# A nanobody against a GerMN domain-containing protein

Target, a GerMN domain-containing protein: MPPPHLPTTQSAVLAIEAVAARHGRTVRAQHDIGRDQTFAGLVGPDGPGGSGGSLGELDAIPHEALLEFDGRPAVTVRLFTHDEVAVTVEGIAFDVDRDRVPGFLNAVWSDLVHVKARTFPPSTTLIVTVPGEPSHREDIGVHSLTPWLSGRIR

Starting nanobody, numbered sequentially along the chain: QVQLVESGGGLVQAGDSLRVSCAGSGFTFSNYLMGWFRQAPGKEREFVASISAYGSILYADSVRGRFTISRDNAESMMYLQMNSLKPEDTAVYYCAASRWYTVGDVTPEGMDYWGQGTQVTVSS

The two are predicted to dock like this:
Amino acid sequence: MPPPHLPTTQSAVLAIEAVAARHGRTVRAQHDIGRDQTFAGLVGPDGPGGSGGSLGELDAIPHEALLEFDGRPAVTVRLFTHDEVAVTVEGIAFDVDRDRVPGFLNAVWSDLVHVKARTFPPSTTLIVTVPGEPSHREDIGVHSLTPWLSGRIR
Amino acid sequence: QVQLVESGGGLVQAGDSLRVSCAGSGFTFSNYLMGWFRQAPGKEREFVASISAYGSILYADSVRGRFTISRDNAESMMYLQMNSLKPEDTAVYYCAASRWYTVGDVTPEGMDYWGQGTQVTVSS
Repeated sequence: MPPPHLPTTQSAVLAIEAVAARHGRTVRAQHDIGRDQTFAGLVGPDGPGGSGGSLGELDAIPHEALLEFDGRPAVTVRLFTHDEVAVTVEGIAFDVDRDRVPGFLNAVWSDLVHVKARTFPPSTTLIVTVPGEPSHREDIGVHSLTPWLSGRIR
Repeated sequence: QVQLVESGGGLVQAGDSLRVSCAGSGFTFSNYLMGWFRQAPGKEREFVASISAYGSILYADSVRGRFTISRDNAESMMYLQMNSLKPEDTAVYYCAASRWYTVGDVTPEGMDYWGQGTQVTVSS
């Protein structure tokens, strides 16, 4: 299935929040420009007015976001002003295209993951399987196996 | 110190409109889910509307189509526009904020901070 088009950080965060809600995940969001926000275009209900308008006019000025989720697996999402998004799963970092992040997270929270351990040569890889996409693979490397990861060795 | 201060409550007639506001201070307003709750005499505090840090909105069924929530992060303000008011809408309206949230599951127990409330009375 083709991923949804998510042209802005806001559109991506909304899609990610919807996936998280379907999986009962609680999130903490942070605007990278929050406290020092120079983007005055986050405006009140009327000027440029209307419900939802305070965040809907962000395509003119790009901004970043950090999302942290509760529970296991430990997930964080760092959205940048460019197309690739840094997603960590149990401390293992994936670079994921912005349009593909909701599908990636849905796969993670649906337990479409496994850990492949090889003895020759020794290696350990976290694999996230998103239907209709090449698998997302990252070496665990020097990271220790967490209990969540260990339970997924196949 | 975190403060949430509601304003704009009052006495109106059924069918009227009213706008209540919430001013937040002492925290990074834009990072919080903001919500409106209400409590009628003798009843439990109930969810009315919420708006997440990035603008995901949820309404209670009893107010959907009549009430509109919004936020102004630059001014650290949240609003609730209440149209077509009914006597059943009579309650103390509370502003609330939560750092951790689930968009589809906003409950009084999940809120970190509360305002003191503003009375809305709708006479028949």

All structures here are computed, and so is every verdict on whether a replacement helps or harms binding; nothing was measured.

## CDR3 and CDR2

The first variant changes the binder's Tyr101 to Ala. This CDR3 tyrosine hydrogen-bonds to the target's Glu17, rests against Glu17 and Val27, and pairs backbone to backbone with Val27. The modelled interaction gets much weaker, and no reliable binding arrangement emerges. Alanine could still pair through its backbone, so the loss probably comes from the side chain, which links a target helix to a strand.

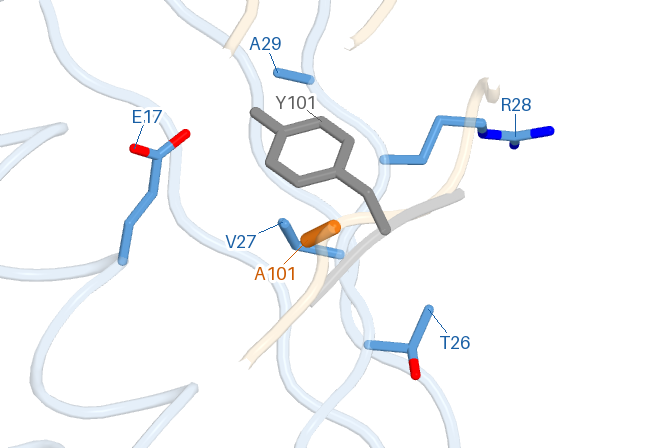
Tyr101 to Ala, laid onto the earlier pose near the target's Glu17 and Val27, with the old side chain gray, the new one orange and target residues blue. Only one of the repeated predictions is pictured each time, with dashes for its possible hydrogen bonds; the discussion ignores those that don't recur across predictions.

In CDR2, the binder's Ala53 only grazes the target's Ala29, His31 and Leu55. Changing Ala53 to Tyr is predicted to diminish binding sharply. The nanobody no longer settles into a dependable position, perhaps because there is too little room here for a ring.

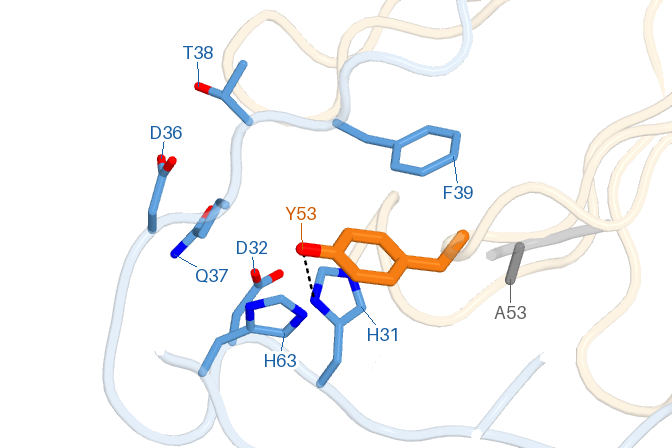
Ala53 to Tyr, with the target's His31, Asp32 and Phe39.

Next comes the binder's Tyr54 to Glu. The tyrosine lies against the target's Gln10, Val13, Ala29, His31 and Ala65, and its backbone hydrogen-bonds to Gln10. This variant ranks far lower, with no trustworthy model of the complex. The patch is largely nonpolar, and burying a charge in place of a ring is likely to be costly.

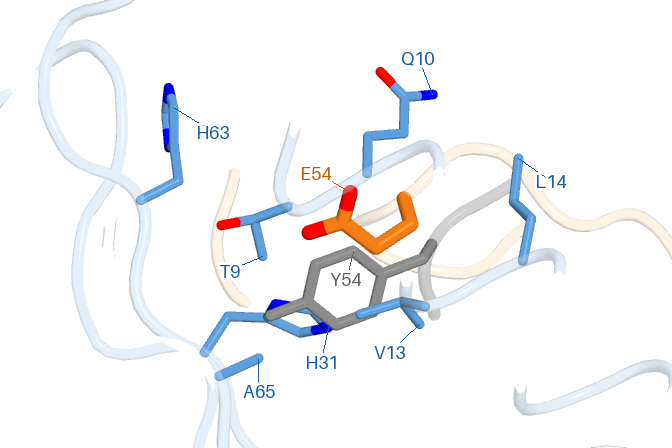
Tyr54 to Glu, with the target's Gln10, Val13, His31 and Ala65.

Back in CDR3, the binder's Tyr101 to Leu alters the side chain that spans the target's Glu17 and Val27. Predicted binding drops steeply, and the placement is uncertain. Together with the alanine result, this suggests that nonpolar bulk is insufficient: the site may need the ring, the hydroxyl that can bond to Glu17, or both.

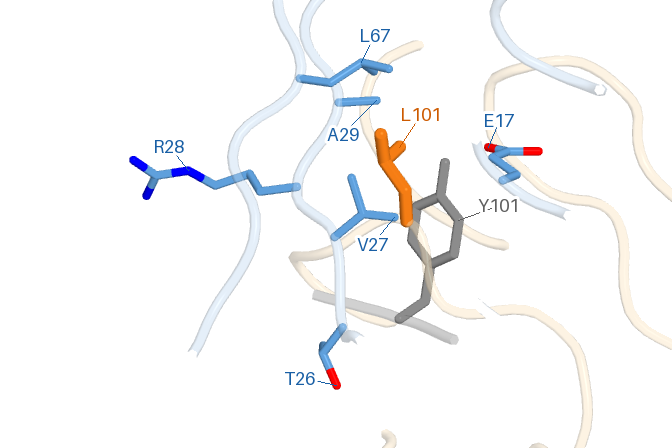
Tyr101 to Leu, laid onto the earlier pose near the target's Glu17, Val27 and Leu67.

## CDR1 and position 100 of CDR3

The binder's Asn31, in CDR1, touches the target's Gln30 and hydrogen-bonds to the backbone of His31. With Asn31 to Pro, the modelled interaction becomes much weaker. The nanobody shifts, proline merely touches His31, and the binder's Ser30 stops leaning on that histidine. Proline cannot donate a hydrogen bond and restricts the loop's shape, and either could matter.

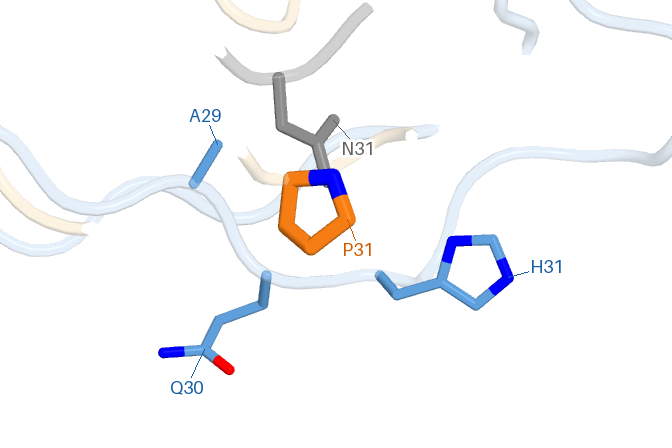
Asn31 to Pro, with the target's Ala29, Gln30 and His31.

The binder's Trp100 covers a broad surface formed by the target's Thr26, Val27, Arg28, Glu68, Phe69 and Asp70. Trp100 to Tyr ranks far lower and yields no convincing docked structure. Although tyrosine is aromatic, its single ring probably cannot cover what the larger indole does.

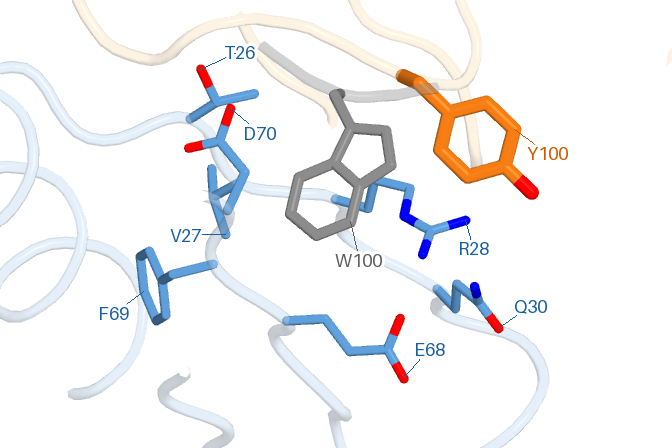
Trp100 to Tyr, with the target's Thr26 to Arg28 and Glu68 to Asp70.

The binder's Trp100 to Asp puts a short acid on that same surface, beside the target's Arg28. Binding is predicted to diminish greatly. Aspartate forms a salt bridge with Arg28 but loses the other partners, while in the shifted complex the binder's Tyr54 gains contacts with the target's Gln30, His31 and Pro62. An exposed charge pair seems a poor substitute for broad coverage.

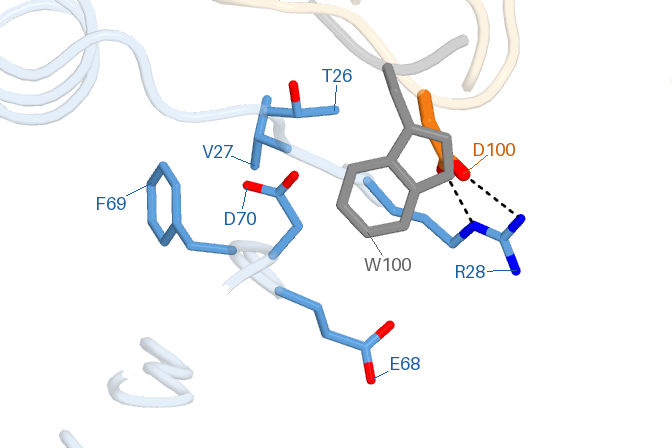
Trp100 to Asp, with the target's Arg28 and its neighbors.

## CDR1 beside the target's His31

The binder's Ser30 touches the target's His31 and hydrogen-bonds to it through its own backbone. Changing Ser30 to Gln is predicted to boost binding, and this variant becomes the best design so far. Glutamine makes the same kinds of contact, so these do not explain the gain. The nanobody does shift, which alters some contacts of other residues.

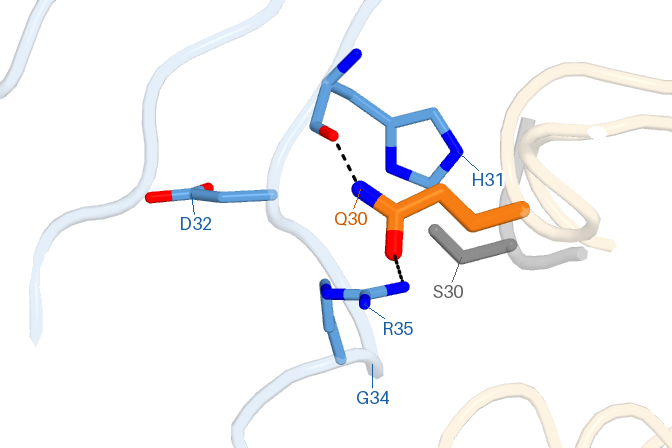
Ser30 to Gln on the binder, with the target's His31, Asp32 and Arg35.

With the glutamine carried forward, the binder's Asn31 sits against the target's Ala29 and still bonds to the His31 backbone. Asn31 to Ser ranks far below the best design so far, and its position on the target is unresolved. Serine can form hydrogen bonds but may be too short to reach this partner.

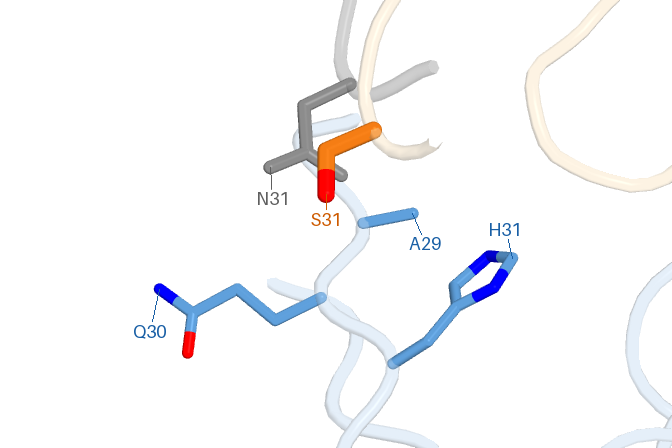
Asn31 to Ser, with the target's Ala29, Gln30 and His31.

The binder's Asn31 to Arg brings a long, positive side chain to the same spot by the target's Ala29 and His31. The modelled interaction weakens greatly, again without a credible arrangement. Arginine has hydrogen-bond donors to spare, but is plausibly too large to use them this close to the strand.

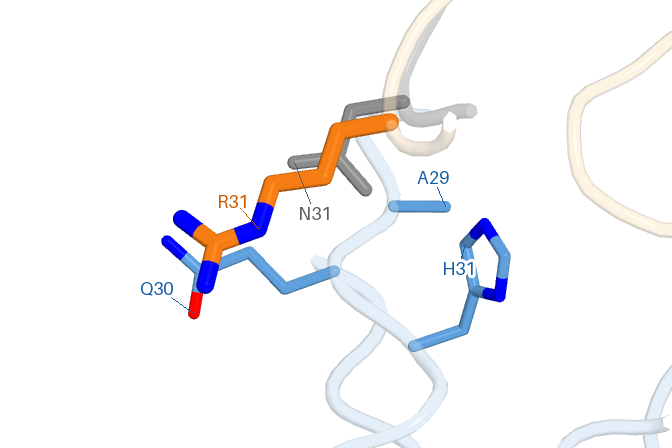
Asn31 to Arg, with the target's Ala29, Gln30 and His31.

The binder's Asn31 to Glu replaces that amide, and its bond to the target's backbone, with an acid. This variant ranks much lower. Glutamate does bond to the His31 backbone and touches the target's Gln30 and His31, but the complex shifts. The binder's Ala53 loses a backbone hydrogen bond to His31, while Trp100 gains contact with the target's Glu68. Across these replacements, asparagine's particular length and neutral amide appear to matter more than simply having a bond.

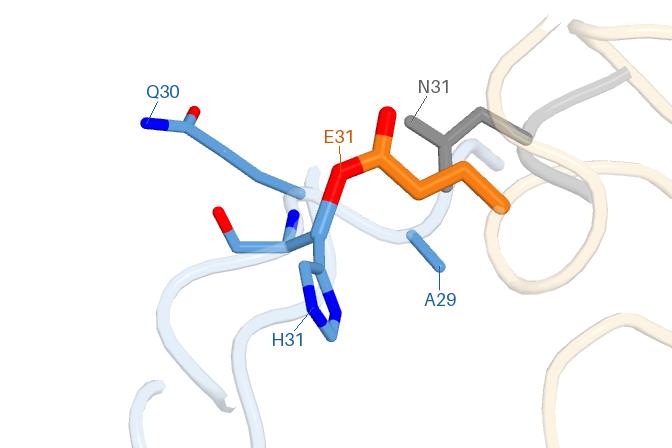
Asn31 to Glu, with the target's Ala29, Gln30 and His31.

## Around the target's Arg28 and Glu17

The binder's Arg99, in CDR3, lies against the target's Arg28 despite their like charges, and hydrogen-bonds to the backbone of Ala29. Arg99 to Phe is predicted to diminish binding severely. Phenylalanine still touches Arg28, but the Ala29 bond disappears. As the nanobody moves, its Ala53 and Tyr54 lose hydrogen bonds too, though Trp100 gains contacts. The bond to Ala29 is apparently worth more than relief from repulsion.

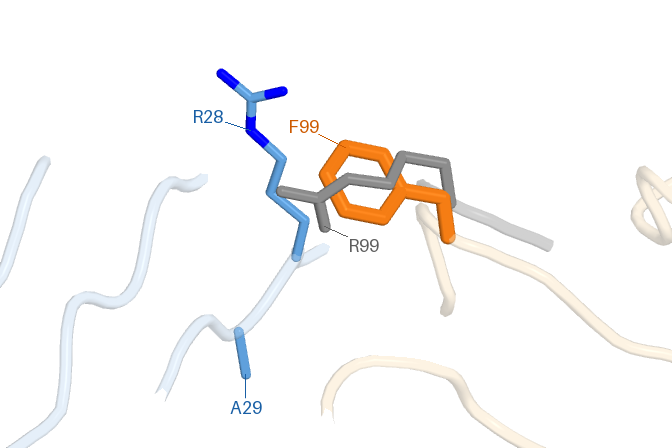
Arg99 to Phe, with the target's Arg28 and Ala29.

The binder's Ser52, in CDR2, hydrogen-bonds to the target's Glu17. Ser52 to Gly makes the modelled interaction far weaker. Glycine has no lasting contact, and in the shifted complex the binder's Tyr54 loses its contact with Glu17 and its bonds to the target's backbone. The serine hydroxyl probably anchors CDR2, and glycine's flexibility may loosen the loop further.

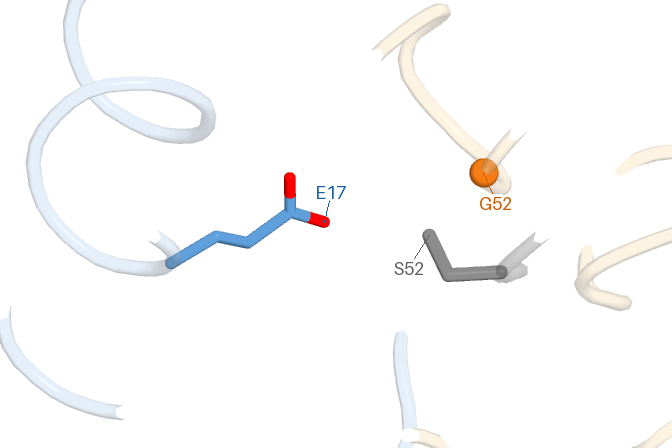
Ser52 to Gly, with the target's Glu17.

In the best design so far, the binder's Trp100 covers the target's Thr26, Val27, Arg28 and Asp70. Trp100 to Thr ranks far lower. Only the Arg28 contact survives, the nanobody moves, and its Tyr54 loses its bonds to the target's backbone. As with tyrosine and aspartate, the likely problem is too little surface.

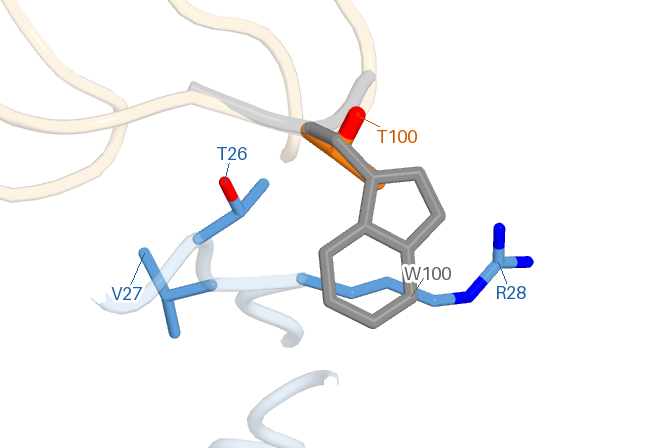
Trp100 to Thr, with the old binder laid onto the new pose beside the target's Thr26, Val27 and Arg28.

## CDR1 and CDR2 around the target's His31

The binder's Gln30 to Ile alters the residue that touches the target's His31 and bonds to it through the backbone. Predicted binding is essentially unchanged, and glutamine stays. Isoleucine keeps both contacts, and a shift brings the binder's framework residues Arg64 and Asn73 to the target's Asp46 and Ile33, respectively. A polar side chain seems optional here, as fits a bond made by the backbone.

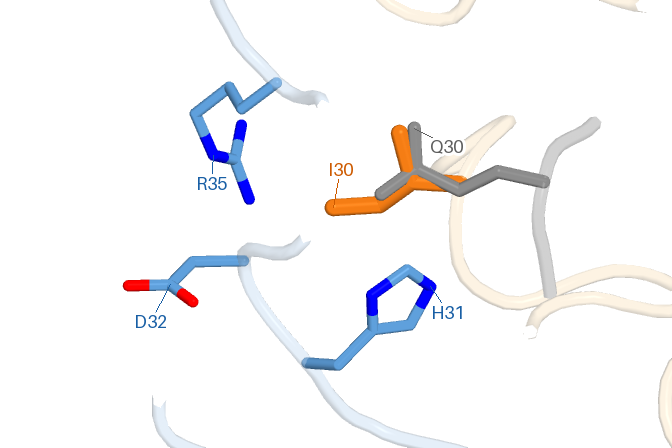
Gln30 to Ile on the binder, with the target's His31, Asp32 and Arg35.

The binder's Ala53 now hydrogen-bonds through its backbone to the target's His31. With Ala53 to Ser, the modelled interaction gets weaker. Serine keeps that bond and adds another to His31, and the binder's Trp100 gains contacts. However, its Tyr54 loses contact with the target's Glu17 and its bonds to the target's backbone. As with tyrosine at position 53, anything larger than alanine may disturb how CDR2 sits.

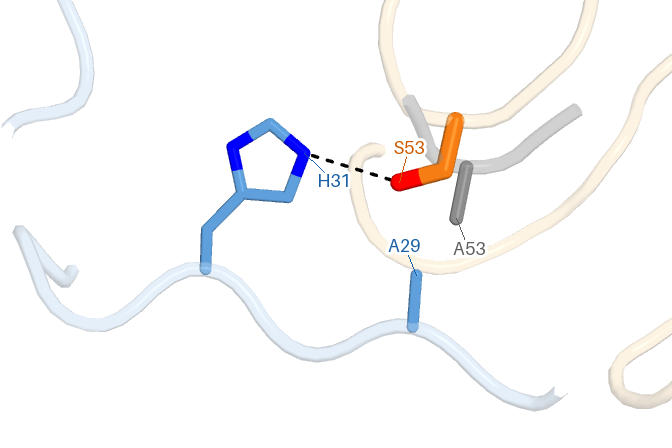
Ala53 to Ser, with the target's Ala29 and His31.

The binder's Tyr54 to Phe removes a hydroxyl. The tyrosine currently nestles among the target's Val13, Glu17, Ala29, His31, Ala65 and Leu67, and bonds to the backbone of the target's Gln30 and Leu66. The variant ranks higher and becomes the best design so far. Phenylalanine keeps the same neighbors, gives up those bonds, and makes a backbone hydrogen bond to the target's Gln10. This mostly nonpolar pocket seems to prefer a plain ring, consistent with the glutamate result; the hydroxyl's bonds may not repay the cost of burying it.

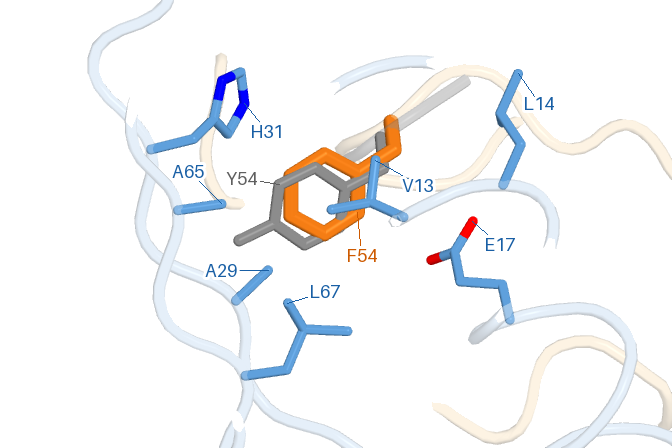
Tyr54 to Phe, with the target's Val13, Ala29, His31, Ala65 and Leu67.

With Phe54 retained, the binder's Gln30 touches the target's His31 and hydrogen-bonds to it through both backbone and side chain. Gln30 to Thr ranks about level, so glutamine remains. Threonine keeps only the backbone bond to His31 and rests against the target's Arg35, while the binder's Val103 gains contacts with the target's Ala20 and Arg25. These changes may offset one another.

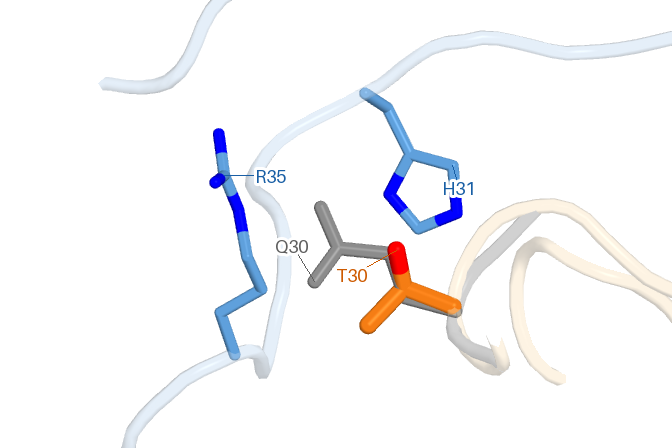
Gln30 to Thr on the binder, with the old binder laid onto the new pose beside the target's His31 and Arg35.

## What this target wants from a binder

The best design overall carries Ser30 to Gln and Tyr54 to Phe. It ranks far above the starting nanobody, and its interface is predicted with confidence.

Final sequence: QVQLVESGGGLVQAGDSLRVSCAGSGFTFQNYLMGWFRQAPGKEREFVASISAFGSILYADSVRGRFTISRDNAESMMYLQMNSLKPEDTAVYYCAASRWYTVGDVTPEGMDYWGQGTQVTVSS

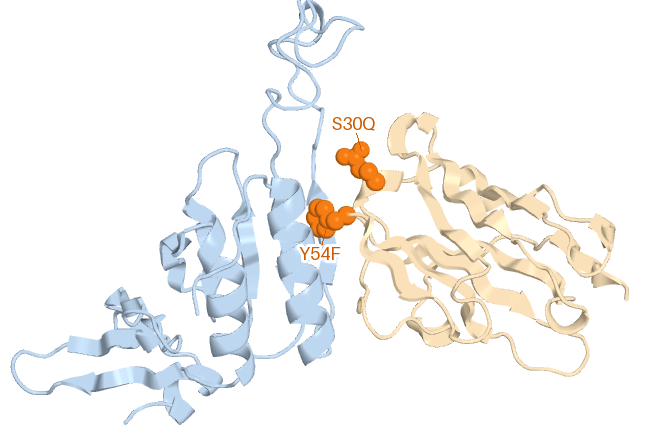
The final complex, with the target pale blue, the binder pale orange and the side chains that differ from the start as orange spheres.

The predictions favor three aromatic anchors on the binder: Phe54 in the pocket lined by the target's Val13, Ala29, Ala65 and Leu67, Trp100 across the target's Thr26 to Arg28, and Tyr101 between the target's Glu17 and Val27.

Around these, they favor well-placed hydrogen bonds, with the binder's Asn31 and Arg99 reaching the target's backbone at His31 and Ala29, and its Ser52 reaching Glu17. The binder's Ser56, Thr102 and Val103 also make contact but are untested. Binder position 53 does best as alanine, whereas position 30 is permissive, with glutamine, isoleucine and threonine performing similarly.

The models argue against shrinking the rings at 100 and 101, putting an acid at 54 or 100, enlarging 53, or giving up Asn31, Ser52 or Arg99. An added salt bridge or hydrogen bond is not predicted to help when it comes at the expense of how the anchoring rings fit.